A binder at this site had to cover nonpolar side chains, spread over helices, strands and loops, while accommodating the arginines and aspartates around them. The target was a mannitol/fructose-specific IIA domain of the phosphotransferase system.

Target sequence: MGALSGYLEARDILLGVQATGKRELFEMIGKHMEVAHDVPADSVASSLQRRELAGSTALGRGVAIPHARVKELDRIRLVYARLAPALSFDTPDGMAVSDVVALMVPAPATQDHLDVLAHVASLFSDQDFRKALHACQDPIQVKEVFERWPC

Starting minibinder, 73 residues: LEKIKKEIANTFKEAKREFDIRFTKTKKMKALFTRWFLLVAKFDFWIDPDDEKLFKDILKEAKEILKEVKAMN

Modelled complex:
Amino acid sequence: MGALSGYLEARDILLGVQATGKRELFEMIGKHMEVAHDVPADSVASSLQRRELAGSTALGRGVAIPHARVKELDRIRLVYARLAPALSFDTPDGMAVSDVVALMVPAPATQDHLDVLAHVASLFSDQDFRKALHACQDPIQVKEVFERWPC
Amino acid sequence: LEKIKKEIANTFKEAKREFDIRFTKTKKMKALFTRWFLLVAKFDFWIDPDDEKLFKDILKEAKEILKEVKAMN
């Protein structure tokens, strides 16, 4: 089974996201988590925002991986958001971010949570992965790319 | 232990400034930036506020990353 198996559901893949900034993006992700997973929207949004204020979670190459502990969670949750238009995340390579993978973990954090984060970061370091992801037209295709990509 | 955590945070801020100044799109710089990103995540995620060895290890790696980014042209 792949490292992301069971963490990324099709309903957690948001395409065409129109946010005006990082704060609104995190609020939109929080609203999604409340509707889809019954996790308080404000808890999600504030946790992601607090982490981002401590230092940008953008990796470069148009990808950011916001991540935070969310005490109301009972399992790891991933949300993939493809932004249209791309947003500035204060990246060192100057590229605006169009691909956001939010990683939310229950407290206390464990090594498994860090391994998931490292795996997501590793996927996006691969140009072929980014190209395959950007060719996807619906959430099912996106989910399959994340789950079936050779590690 | 509070001093070590403060020093980690300051080292992370300094490293961010050096990355902002020196970043290039080379494979070596991208790998170093990814190491930094994951170390920040480890500091933020890993909850044992009394694990002094963990924080000493994080501080050591943070200083090594800072040294490496400063050495890049």

The binder presented mainly its second helix, with F33, F37, L38 and F45 lying along a target surface that included L59, H67, L114 and L117. Each step was compared with the parent, meaning the best design up to that point. All structures and binding effects here are computed estimates that only experiments could confirm.

The first step, F23E, was predicted to be deleterious. In the parent, this loop phenylalanine rested against target P92 and D93, whereas the variant could not be placed reliably on the target. Trading a ring beside proline for a negative charge near aspartate was a plausible cause, and the swap was dropped.

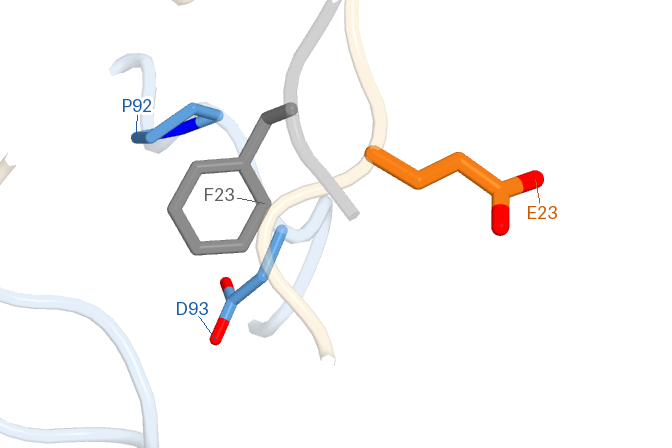
F23E laid onto the parent's pose, with the old side chain in gray, the new one in orange and target P92 and D93 in blue. In every panel, a dashed line is a polar contact in that particular model; a bond that most other predictions lack is treated as absent in the text.

A41Q+D44N, both in helix 2, was predicted to be neutral. Q41 kept the alanine's contact with target H67, reached L117 and formed hydrogen bonds to R51 and H67. N44 only grazed target R51, which the aspartate had lain against, and binder F37 and F45 lost target L117 and L103, respectively. Gains and losses may have cancelled, and the parent stayed.

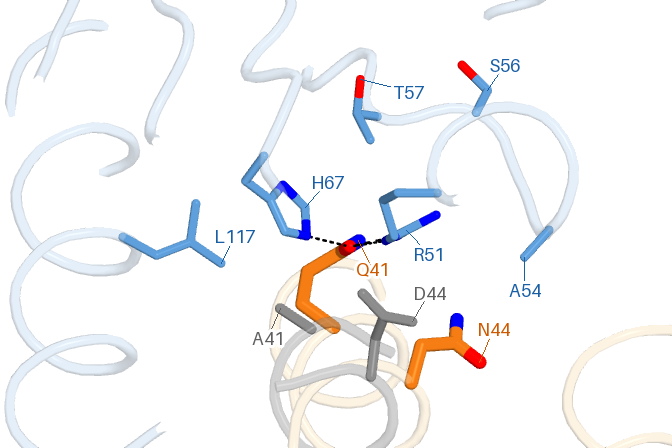
A41Q+D44N with target R51, A54, H67 and L117.

With K16N, in helix 1, predicted affinity decreased. The lysine had only brushed target D90, and the variant had no dependable binding pose. So faint a contact explained little, although asparagine's poorer helix propensity or the lost positive charge could have mattered. K16 was retained.

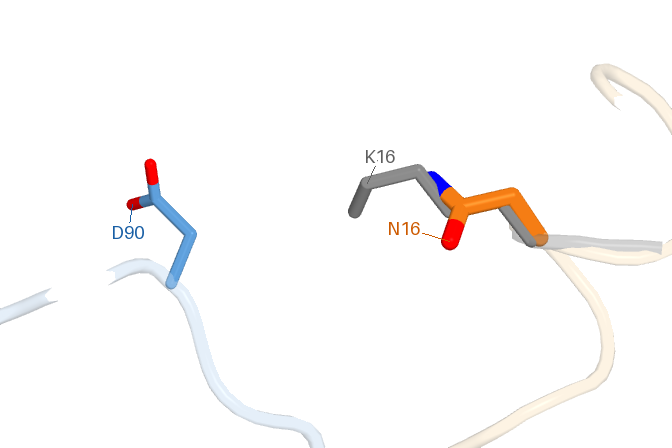
K16N laid onto the parent's pose, near target D90.

K42M underperformed the parent in silico and was set aside. The helix 2 lysine had leaned on target L114. Methionine would ordinarily suit a leucine neighbor, but the modelled placement of this variant was uncertain, leaving the cause unresolved.

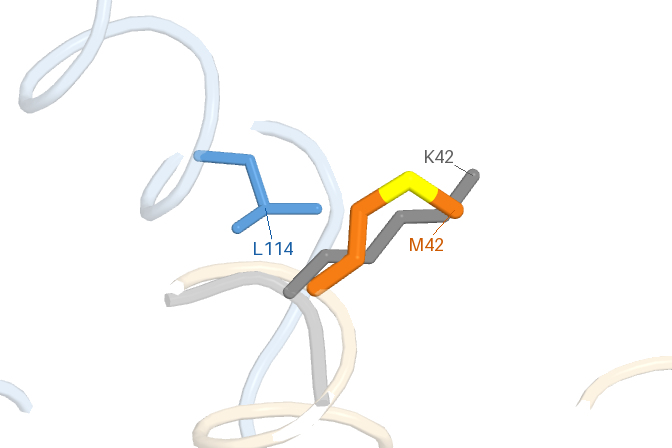
K42M beside target L114.

K30Y scored far above the parent in the predictions. The lysine, in helix 2, had held its positive charge close to target R61. Tyrosine kept contact with that arginine, added G60 and D93, and formed a hydrogen bond to D93. Relief of repulsion, together with a ring and hydroxyl suited to these target loops, probably accounted for the gain. Elsewhere, binder I47 met target A109, while D44 and F45 lost their packing against target R51 and L103. This variant became the parent.

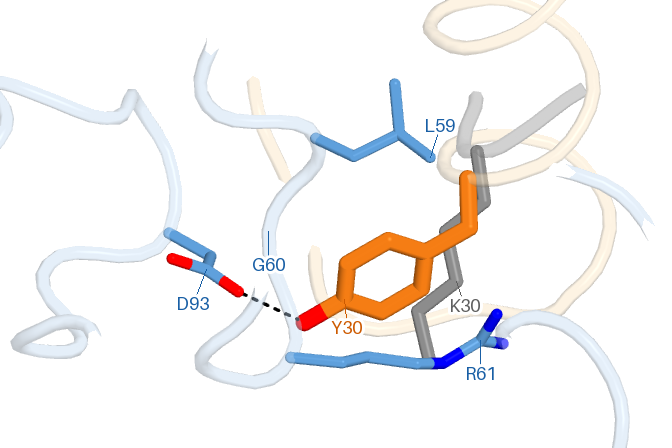
K30Y among target L59, G60, R61 and D93.

D20S left predicted affinity about unchanged and was not adopted. The helix 1 aspartate had scarcely reached target P92, and serine made no lasting contact, consistent with a peripheral position. Farther away, binder D44 exchanged a backbone hydrogen bond with target R69 for a salt bridge with R51.

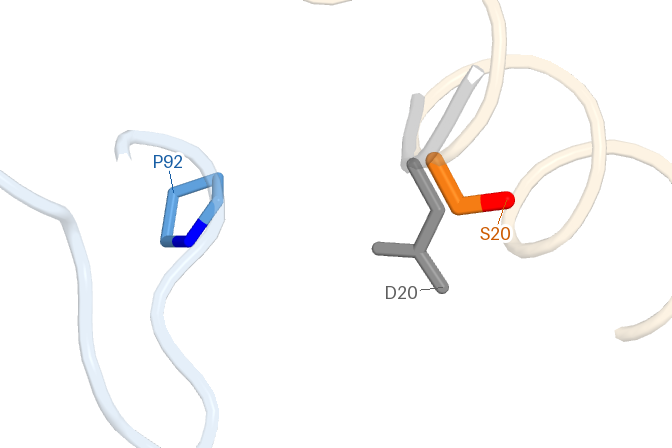
D20S near target P92.

Predicted affinity increased with F45W+P49R. In helix 2, tryptophan kept the phenylalanine's packing against target H67, R69, A109 and L114 and added L103, V105 and H113, giving up A68 and a backbone hydrogen bond to R69. Its binder neighbor W46 gained target T110 and Q111 and a hydrogen bond to the A109 backbone. R49, replacing a loop proline with no stable contact, only skimmed target A109. Fuller occupation of a largely nonpolar pocket by the indole seemed the likelier explanation, but neither swap was tested alone. Both were carried forward.

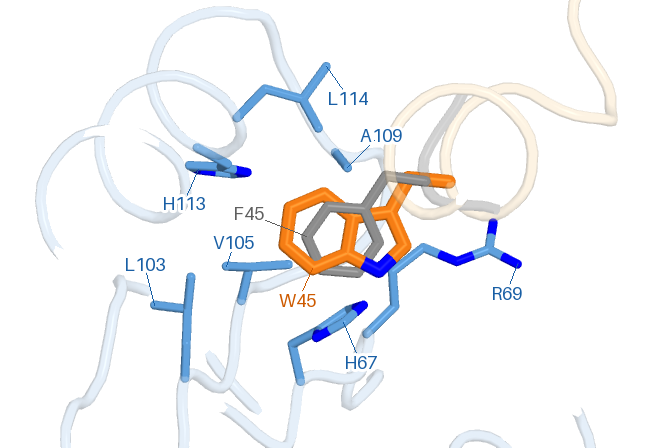
F45W with target H67, R69, L103, V105, A109, H113 and L114.

F37E+V40L was computed to be unfavorable, and the parent stood. From the middle of helix 2, F37 had covered target T57, L59, H67 and L117. Glutamate retained only L59 and formed a salt bridge with target R51, which position 40 barely reached with either side chain. The new ion pair apparently could not repay the lost aromatic packing, though V40L may have contributed.

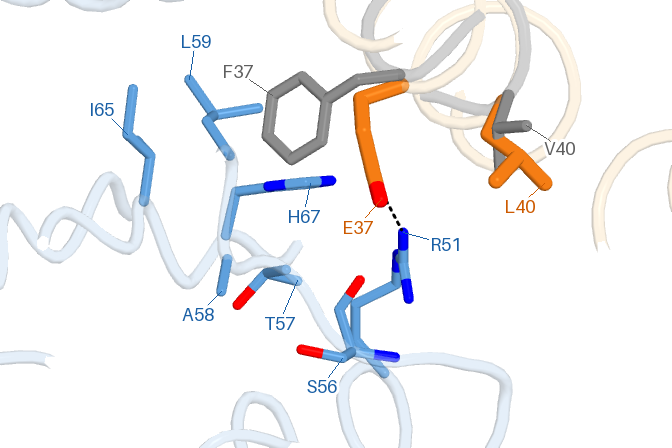
F37E+V40L with target R51, T57, L59 and H67.

Y30D+W46L scored about level with the parent in silico. Aspartate gave up the tyrosine's contacts with target G60 and D93 but formed a salt bridge with R61. L46 held only target L114, losing A109, T110 and Q111. Attraction to the arginine may have offset these losses, or W46 may have mattered less than its contacts suggested. Neither swap was kept.

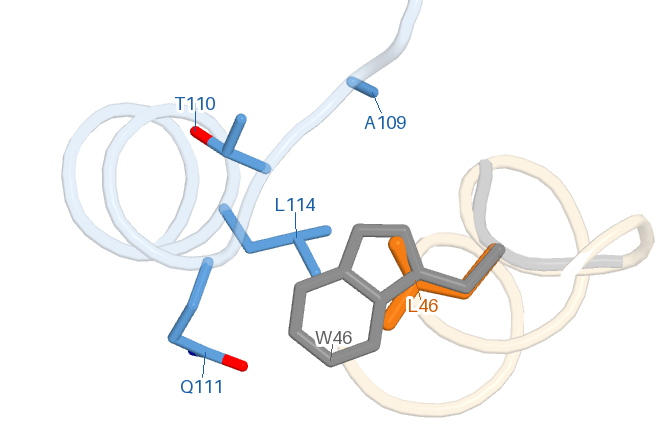
W46L with target A109, T110, Q111 and L114.

K25F was predicted to be strongly deleterious. The loop lysine had lain against target D93, whereas phenylalanine settled against R61. Binder Y30 meanwhile lost target G60, R61 and its hydrogen bond to D93, and met A121 and S125 instead. The new ring may have displaced the tyrosine while also removing a charge that suited the aspartate, so K25 stayed.

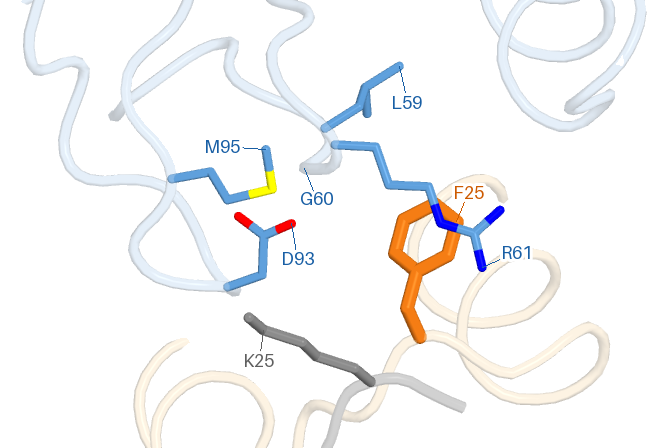
K25F near target G60, R61, D93 and M95.

Y30P+L38Y underperformed by a wide margin in silico and was discarded. Proline kept only a trace of contact with target R61 and none with G60 or D93. Y38 left target L117, retained A118, reached L114 and hydrogen-bonded to Q111. Binder K25 also lost target D93. Removing Y30 was a likely cost, and proline may have strained the helix, but the share due to L38Y was unknown.

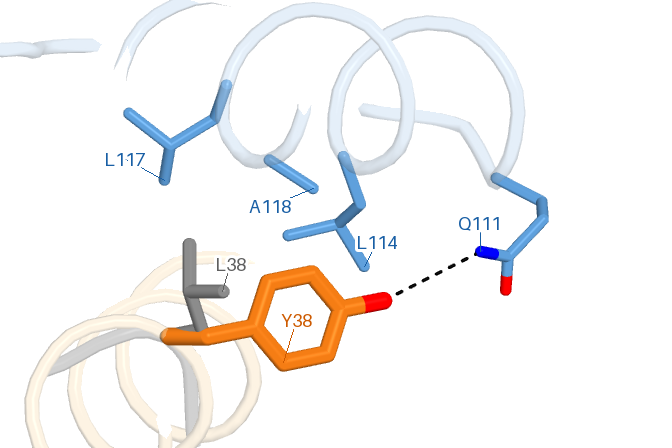
L38Y with target Q111, L114, L117 and A118.

Predicted affinity decreased sharply with F23E+L38K. E23 lost the phenylalanine's hold on target P92 and D93, and K38 traded target L117 and A118 for L114 and a salt bridge with D115. Binder K25 also left target D93, and Y30 lost its hydrogen bond there. F23E had already been unfavorable alone in an earlier parent, so the drop could not be assigned simply to L38K. Both were rejected.

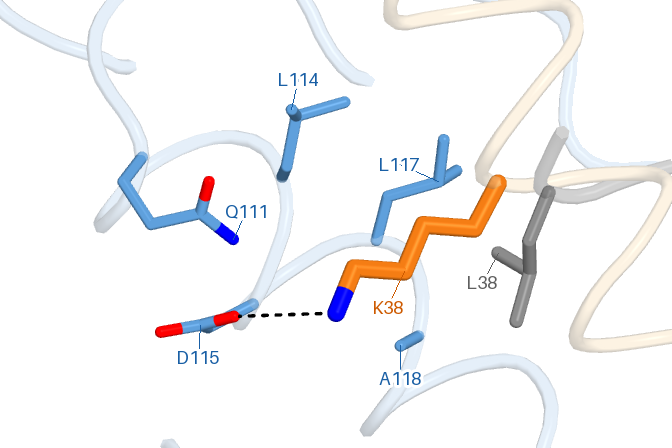
L38K with target L114, D115, L117 and A118.

T34K was computed to be neutral. The helix 2 threonine had sat at the limit of contact with target L59 and A121, while the longer lysine lay against both and hydrogen-bonded to S122. The cost of ordering and desolvating a flexible, charged side chain may have absorbed the benefit. The parent was unchanged.

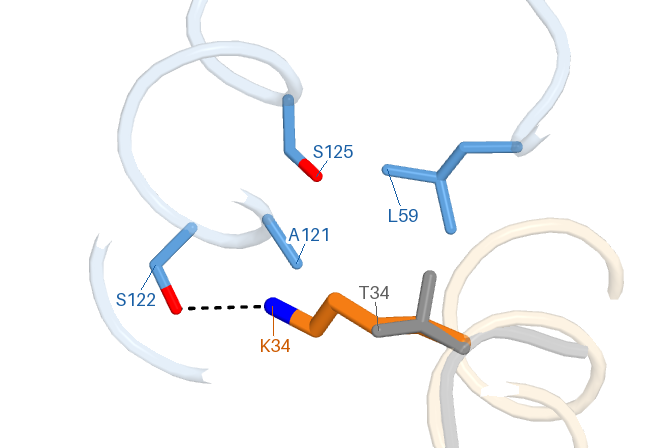
T34K with target L59, A121, S122 and S125.

K25R performed much like the parent in silico and was not taken up. Where lysine had rested on target D93, arginine hydrogen-bonded to that residue's backbone and touched M95. Set beside K25F, this suggested that a long, positively charged side chain suited the position, with some latitude in its exact contacts.

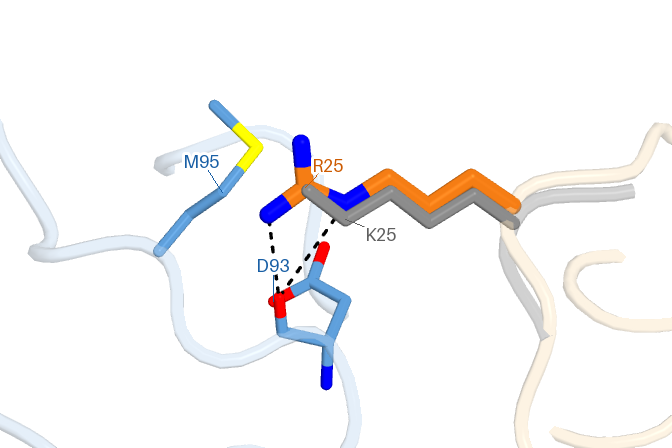
K25R beside target D93 and M95.

Y30K, a return to the starting residue, scored far below the parent in the predictions. The contacts with target G60 and D93 disappeared, and a positive charge again sat next to R61. This mirrored K30Y and supported the same reading in the presence of W45 and R49. Tyrosine remained.

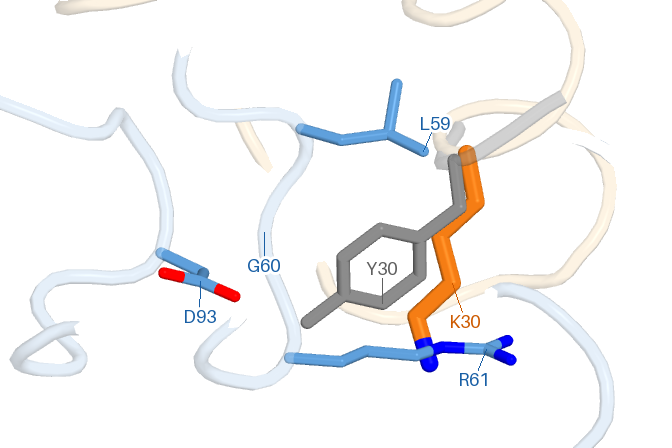
Y30K among target L59, G60, R61 and D93.

F23Y was computed to be unfavorable. Tyrosine met target P92 and D93 just as phenylalanine had, so the local contacts did not explain the result. Binder Y30, however, lost target G60 and D93, including the hydrogen bond, and shifted to L59 and S125. The added hydroxyl may have disturbed how the two rings shared this region, and F23 was kept.

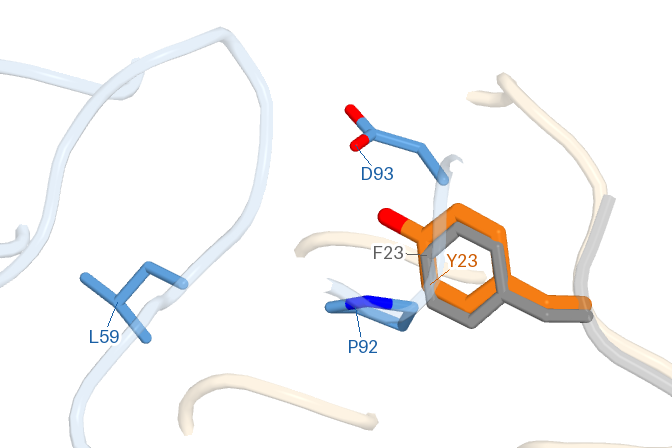
F23Y with target L59, P92 and D93.

With F37N+K42I, predicted affinity decreased. Asparagine held target L59 but lost T57, H67 and L117, while isoleucine preserved the lysine's contact with L114. As with F37E, lost ring packing was a reasonable explanation, although the earlier K42M result left open a cost at position 42. The pair was not carried forward.

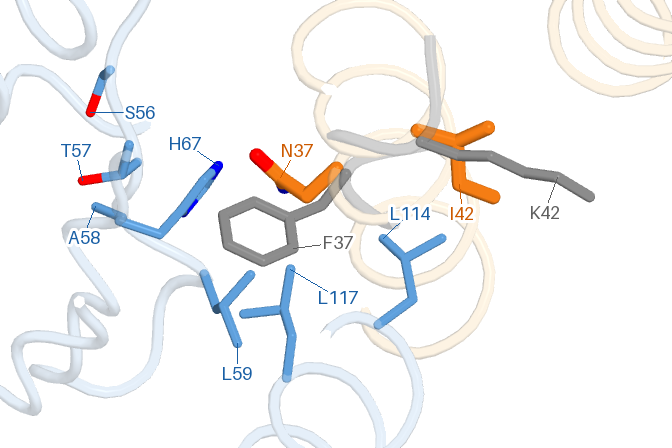
F37N+K42I with target T57, L59, H67, L114 and L117.

F33Y+D48N was predicted to be neutral, leaving the parent in place. Either ring at binder position 33 lay against target L59 and P92, and the loop swap D48N removed only a glancing contact with target R69. An added hydroxyl seemed easier to accommodate here than at position 23.

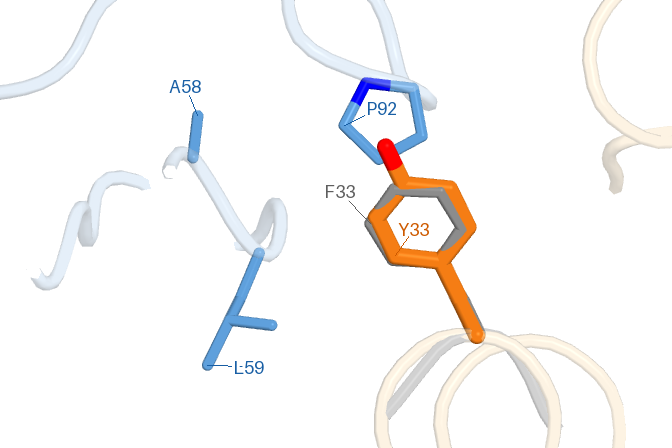
F33Y with target A58, L59 and P92.

The best design overall was the starting sequence with K30Y+F45W+P49R. It scored far above the start in silico, and its interface was predicted with confidence.

Final sequence: LEKIKKEIANTFKEAKREFDIRFTKTKKMYALFTRWFLLVAKFDWWIDRDDEKLFKDILKEAKEILKEVKAMN

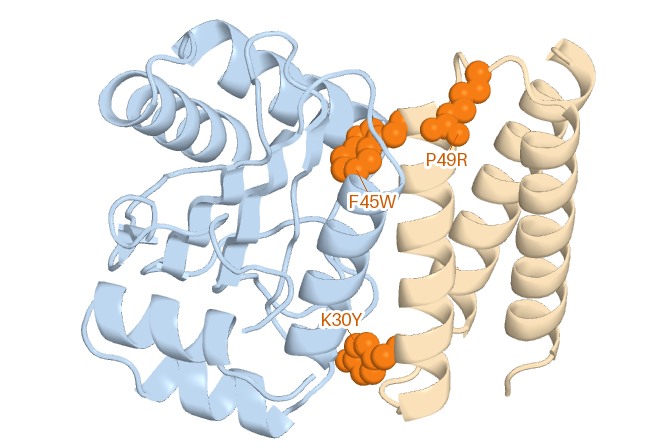
The whole final complex, with the target in pale blue, the binder in pale orange and the side chains from K30Y+F45W+P49R as orange spheres.

Taken together, the predictions favored a binder helix with aromatic side chains along its contact face. The clearest preference was at binder position 30, where tyrosine lay against target R61 and hydrogen-bonded to D93. Aspartate appeared tolerable there in a paired swap, whereas lysine was strongly disfavored. Toward the other end of the helix, tryptophan was favored at position 45, facing target L103, V105 and H113, though it was tested only alongside P49R. Between them, the results supported keeping binder F37 over target L59, H67 and L117, a nonpolar L38, and either phenylalanine or tyrosine at 33, all on evidence from paired swaps. Binder W46 made broad contact but was not shown to be essential.

Around that core, the predictions favored phenylalanine at binder position 23, lysine or arginine at 25, and the existing lysines at 16 and 42, the latter two for unclear reasons. They argued against positive charge or, less certainly, proline at 30, polar replacements for F37, and nearby swaps that drew Y30 away from target D93. New salt bridges and hydrogen bonds gave no net predicted gain in the variants that surrendered aromatic packing.